# Mutating a nanobody against a RidA family protein

Target, a RidA family protein from Pseudomonadota: MHIERFEVVKRRAEMALHGNTVYIGGQVADDPSGDIQDQTRQILENIDRLLQSVGSDRGQVLSVRILLAHREDYAGLNQVWDQWFPEGRAPTRACSLAELIDPRWRVEMIVVAARPQ

Starting nanobody (VHH): QVQLQESGGGLVQAGGSLRLSCAASGTVFSRSIMGWYRQAPGKQREWVAGISSSGTALYADFVKGRFTISRDNAKNTVFLQMNSLKPEDTAVYYCNRYDFGPYRTQSPWGKGTQVTVSS

Backbone model:
Amino acid sequence: MHIERFEVVKRRAEMALHGNTVYIGGQVADDPSGDIQDQTRQILENIDRLLQSVGSDRGQVLSVRILLAHREDYAGLNQVWDQWFPEGRAPTRACSLAELIDPRWRVEMIVVAARPQ
Amino acid sequence: QVQLQESGGGLVQAGGSLRLSCAASGTVFSRSIMGWYRQAPGKQREWVAGISSSGTALYADFVKGRFTISRDNAKNTVFLQMNSLKPEDTAVYYCNRYDFGPYRTQSPWGKGTQVTVSS
Repeated sequence: MHIERFEVVKRRAEMALHGNTVYIGGQVADDPSGDIQDQTRQILENIDRLLQSVGSDRGQVLSVRILLAHREDYAGLNQVWDQWFPEGRAPTRACSLAELIDPRWRVEMIVVAARPQ
Repeated sequence: QVQLQESGGGLVQAGGSLRLSCAASGTVFSRSIMGWYRQAPGKQREWVAGISSSGTALYADFVKGRFTISRDNAKNTVFLQMNSLKPEDTAVYYCNRYDFGPYRTQSPWGKGTQVTVSS
């Protein structure tokens, strides 16, 4: 089964496909100046665009690990999250506190998704 | 800013062929997934095919075996060869790109190129 890697640099690939499975590298907001809701929307929108580029969509997300910088942001994260996925299509999810590499990042998401073939 | 221009559409009878072209007004395809999408009147835009920077082609199920995507990085051009066309392929066809750069804002959609397949 072929592995296709996208935007490979010395340290990482930005995305990899193996069969019908999509692995997306850690996603953070491009502009981290806003609050948790803003950063969460930026991340989810980028994930959506990336999935669409390979024929997937948000309803095919399998698993998301969420790294959250501040416990008090959990409610704001969920405010955006709870309205994002189609009814009955929420992915498996783990949300943990973590010290993120850039202190401006409030949240980072690690995503595995399916694509039709 | 990269701008994309689609061409090659037209009117054909069912069973016919068309070749679409997408020209980019930028120089860098090497970090992009290029894709073809289509939108019929009153319907949502849907993904048709994509091609990775290394040339791996990906296709939606409804076009398998009939369409071929290709890219010419030296000319900043992506093609969609469409064979065995059916009336349900009638749509405006668009190309677009996903850029892995640090500002991943959506590229503007072009005007598209109309494909009309008569029975």

The site spans a target helix (N46, R49, L50, S53, V54), strand residues (E4, F6, E14, L17) and nearby loops (E7, Q27, D30). Numbering is sequential along each chain, without an antibody scheme. All structures and binding effects here were computed, and none was measured. Each round was compared with the parent sequence, the best design up to that point.

## Round 1: G101S

Binder G101, in CDR3, had no stable contact with the target. Serine was predicted to be strongly deleterious, and the starting sequence was kept. The variant could not be placed reliably, so there were no contacts to explain the drop.

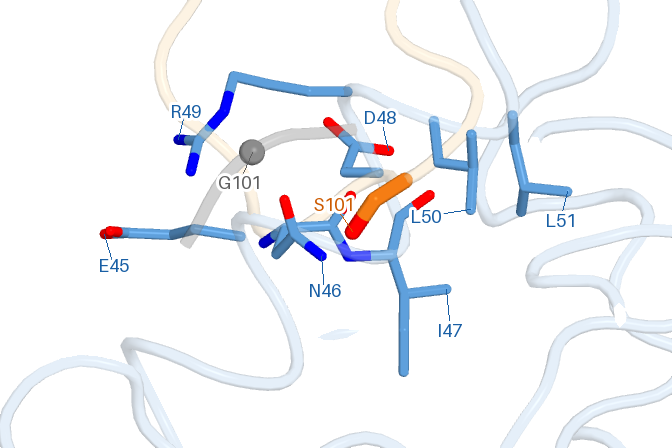
G101S overlaid on the parent's pose near target N46, R49 and L50, with the old side chain gray, the new one orange and target residues blue. These views use one predicted model apiece and draw its polar contacts as dashes; the text follows the consensus of the predictions, so the two can differ.

## Round 2: Y98H

Binder Y98, in CDR3, hydrogen-bonded to target N46 and lay against R49, L50 and S53. Predicted affinity fell with histidine, which was dropped. H98 bonded to the target's R49 backbone but lost N46 and L50, probably because the smaller ring could not span that stretch of helix. A new salt bridge from binder R104 to target E14 did not compensate.

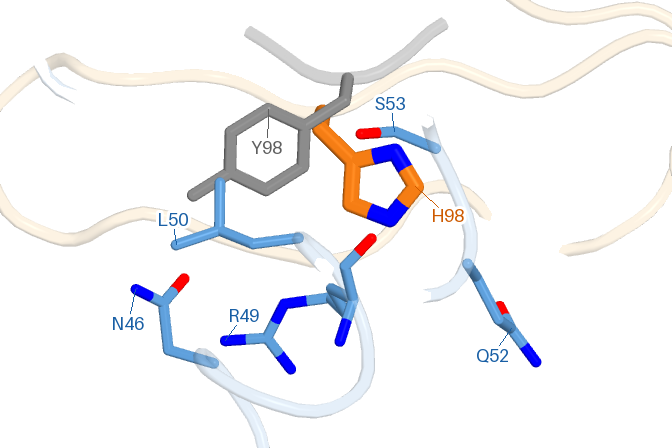
Y98H with target N46, R49, L50, Q52 and S53.

## Round 3: M34E

Binder M34, in CDR1, made no lasting target contact. The modelled interaction got stronger, and M34E entered the parent sequence. E34 also stayed off the target, but binder R31 and S53 gained backbone-mediated hydrogen bonds with target E7, and R31 reached target E14. Binder Y98 lost target S53. The effect was presumably indirect, perhaps a shift in the neighbouring loops.

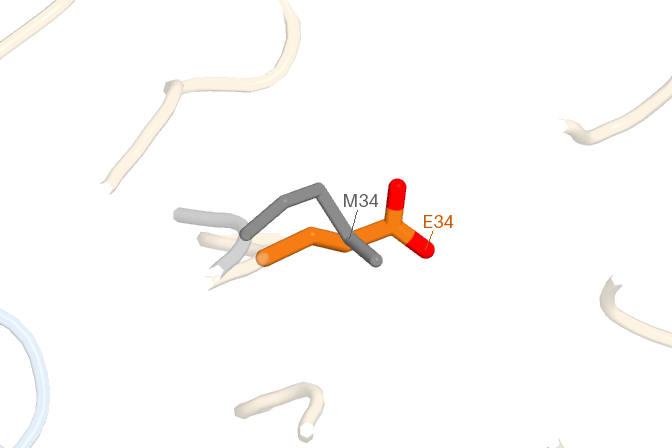
M34E, with no target residue near enough to show.

## Round 4: L58T

Binder L58, in CDR2, rested on target F6, L17 and V54. Predicted affinity fell sharply, so leucine stayed. T58 only grazed target E4, F6, L17 and R115. Threonine is shorter and more polar, and likely left this hydrophobic patch poorly covered.

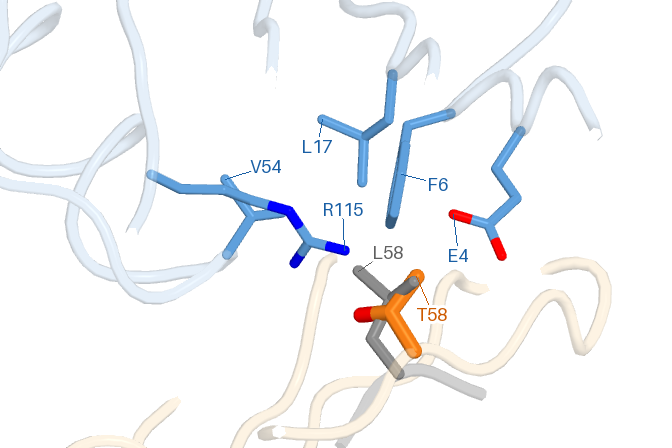
L58T with target E4, F6, L17, V54 and R115.

## Round 5: I33N/T56H

Binder I33 (CDR1) contacted target F6 and S53, while binder T56 (CDR2) leaned on target E4. The pair was predicted to be highly deleterious and was discarded. No dependable binding mode emerged. A polar amide may suit the F6 ring poorly, but the two mutations were not separated.

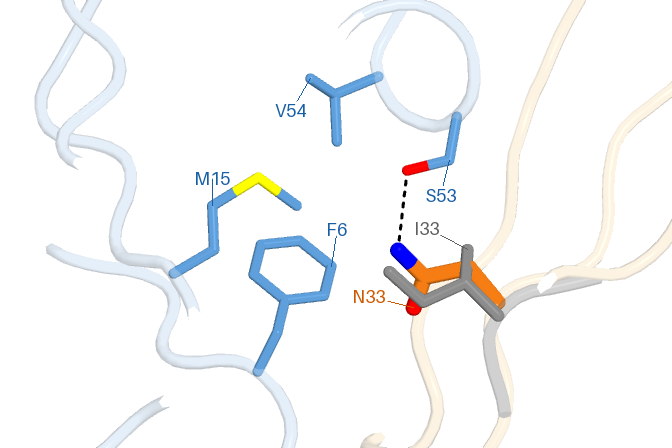
I33N with target F6, M15, S53 and V54.

## Round 6: Y103P

Binder Y103, in CDR3, only brushed target D30. Proline was predicted to be beneficial, making M34E/Y103P the parent sequence. P103 touched D30 just as lightly. Binder Y98 regained target S53, while the two hydrogen bonds to target E7 from round 3 disappeared. Proline restricts the backbone and may have steadied the loop beside binder R104.

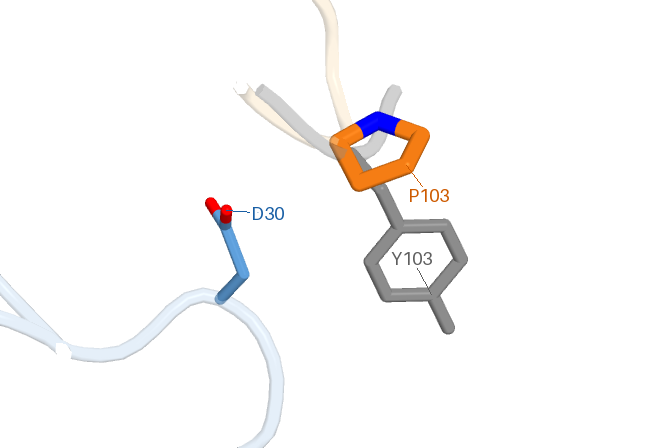
Y103P beside target D30.

## Round 7: G101S/T105S

Neither of these binder CDR3 residues engaged the target consistently. The combination was predicted to be roughly neutral and was not adopted. Both serines stayed off the interface, and the drop seen with G101S in round 1 did not recur in this background.

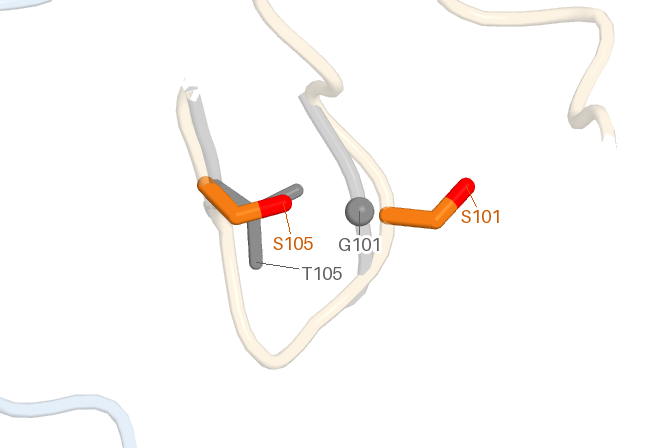
G101S/T105S, with no target residue within drawing range.

## Round 8: Y98H

In the current parent sequence, binder Y98 hydrogen-bonded to target N46 and contacted N46, R49, L50 and S53. The modelled interaction got weaker, and tyrosine was retained. H98 kept only R49 and L50. Binder R104 lost its backbone bond to target D30, and binder R31 gained contacts but approached the like-charged target R12. Both histidine variants lost N46, suggesting that tyrosine's reach and hydroxyl matter.

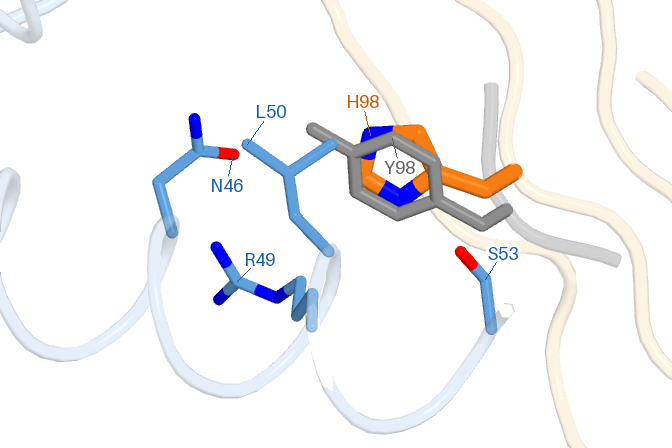
Y98H with target N46, R49, L50 and S53.

## Round 9: R31W

Binder R31, in CDR1, lay against target E7 and formed a salt bridge with E14. Tryptophan brought a large fall in predicted affinity and was rejected. W31 touched target E7 and V8, but an uncharged ring cannot form a salt bridge, which likely cost it at this acidic patch. Binder Y98 also lost target S53, and binder R104 lost its backbone bond to target D30.

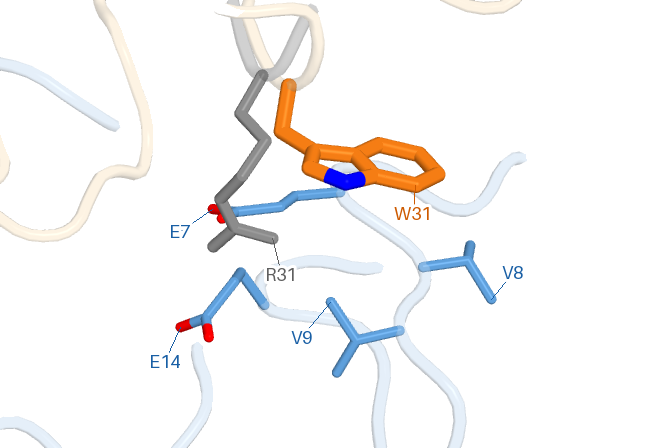
R31W with target E7, V8, V9 and E14.

## Round 10: G101S

Binder G101 still had no persistent target contact. Predicted affinity was essentially unchanged, so the parent sequence stood. S101 made no stable contact either, although binder R104 gained a backbone hydrogen bond with target R49.

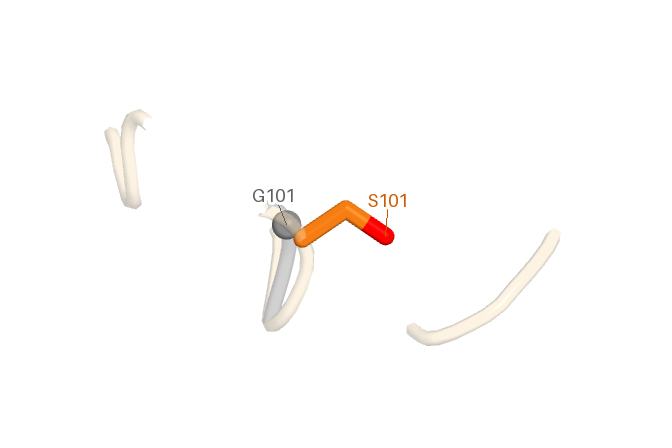
G101S, with no target residue close enough to appear.

## Round 11: Q106D

Binder Q106, in CDR3, sat against target R49. The modelled interaction became much weaker, and glutamine stayed. An acid beside an arginine looks attractive, yet this variant had no trustworthy placement. Aspartate may be too short, or may disturb the loop, but no contacts were available to tell.

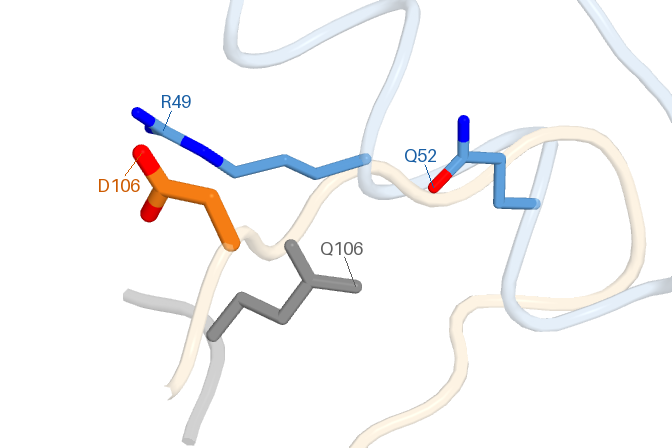
Q106D overlaid on the parent's pose, with target R49 and Q52.

## Round 12: T56V/Y59H

In the binder's CDR2, T56 contacted target E4 and Y59 skimmed target R115. Together the mutations were predicted to be about neutral, and neither was kept. V56 held E4 and added F6, while H59 had no stable contact. Valine is close to threonine in shape, which may explain the tolerance.

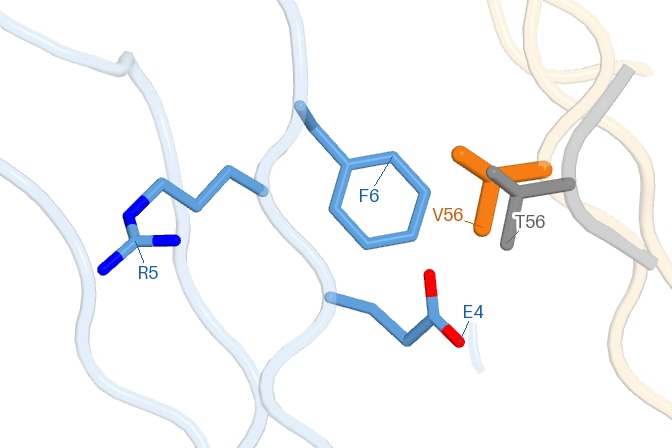
T56V with target E4, R5 and F6.

## Round 13: Y98M/P103F

Binder Y98 covered the target helix from N46 to S53, and binder P103 lightly met target D30. Predicted affinity dropped steeply, leaving the parent sequence in place. M98 kept only R49, while F103 settled against D30. Binder R104 lost its contact with target N46 and its backbone bond to D30, despite new CDR1 contacts elsewhere. Losing tyrosine fits the histidine results, but losing proline may also have contributed.

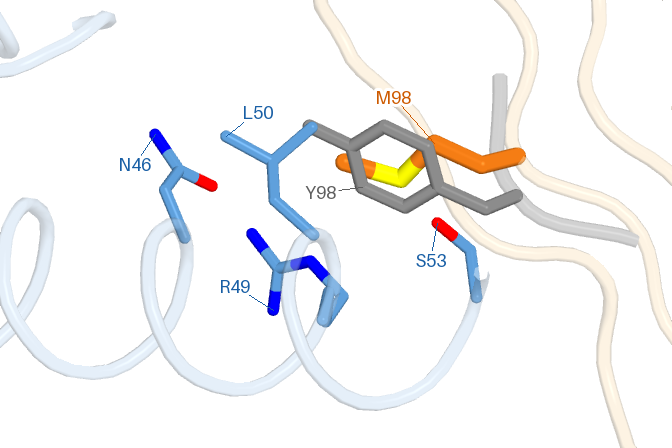
Y98M with target N46, R49, L50 and S53.

## Round 14: I33L/P103T

Binder I33 touched target F6 and S53, with binder P103 at the edge of target D30. This pair was predicted to be deleterious and was not carried forward. L33 kept both contacts and added target E7, while T103 made none that lasted. Binder Y98 lost target S53, and binder R31 gained contacts but neared target R12. Altered shape at 33 or a looser CDR3 could each be responsible.

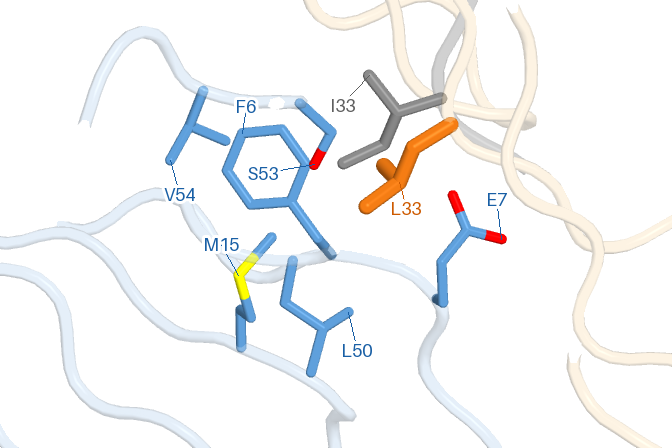
I33L with target F6, E7, M15, L50, S53 and V54.

## Round 15: I33Y

Here binder I33, against target F6 and S53, was mutated alone. The modelled interaction got far weaker, so isoleucine remained. The variant could not be positioned with confidence. Tyrosine may simply be too bulky for the space between the target's strand and helix.

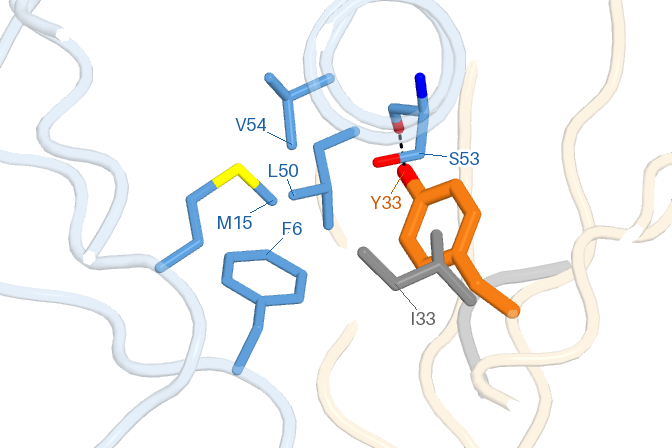
I33Y with target F6, M15, L50, S53 and V54.

## Round 16: D99S/G101S

Binder D99 and G101, both in CDR3, lacked stable target contacts. Predicted affinity rose, and both mutations were kept. Neither serine engaged the target. Binder R104 gained a backbone bond with target R49, but that also happened in round 10 with no predicted benefit. The gain therefore points to D99S or to the pairing, for reasons the contacts do not reveal.

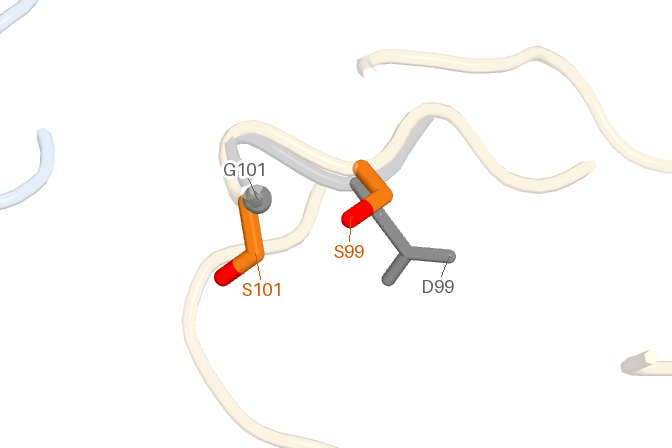
D99S/G101S, with no target residue near enough to draw.

## The resulting design

The best design overall was M34E/D99S/G101S/Y103P: QVQLQESGGGLVQAGGSLRLSCAASGTVFSRSIEGWYRQAPGKQREWVAGISSSGTALYADFVKGRFTISRDNAKNTVFLQMNSLKPEDTAVYYCNRYSFSPPRTQSPWGKGTQVTVSS

It had a confidently modelled interface and much higher predicted affinity than the start.

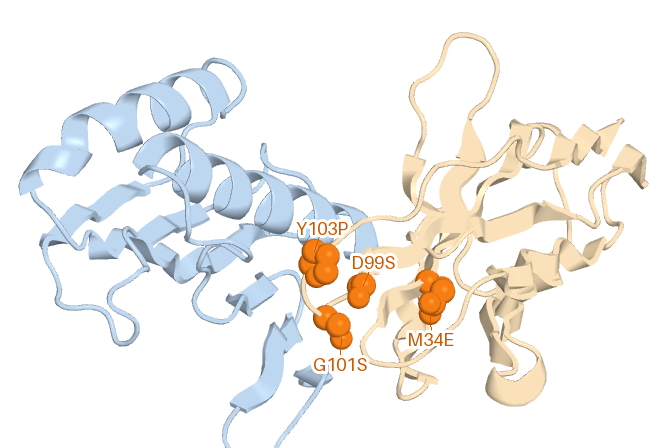
The final complex, with the target pale blue, the binder pale orange and the mutated side chains as orange spheres.

## What this target wants from a binder

The predictions favor tyrosine at binder 98, spanning the target helix and bonding to N46. They favor medium-sized aliphatic side chains around target F6, namely binder I33 and L58, the latter also covering L17 and V54. A positive charge at binder 31 suits target E7 and E14, and glutamine at binder 106 suits target R49.

Binder R104 tied into target Q27, V28 and D30, binder F100 covered target E7, E14 and L50, and binder W47 lay over target S53 to G55. None of these three was mutated, so their importance is inferred from contacts alone.

The predictions argue against histidine at binder 98, threonine at 58, tyrosine at 33, tryptophan at 31 and aspartate at 106. Every retained mutation lay at a position with little or no target contact, so the modelled gains favor keeping the contact residues and tuning the positions around them.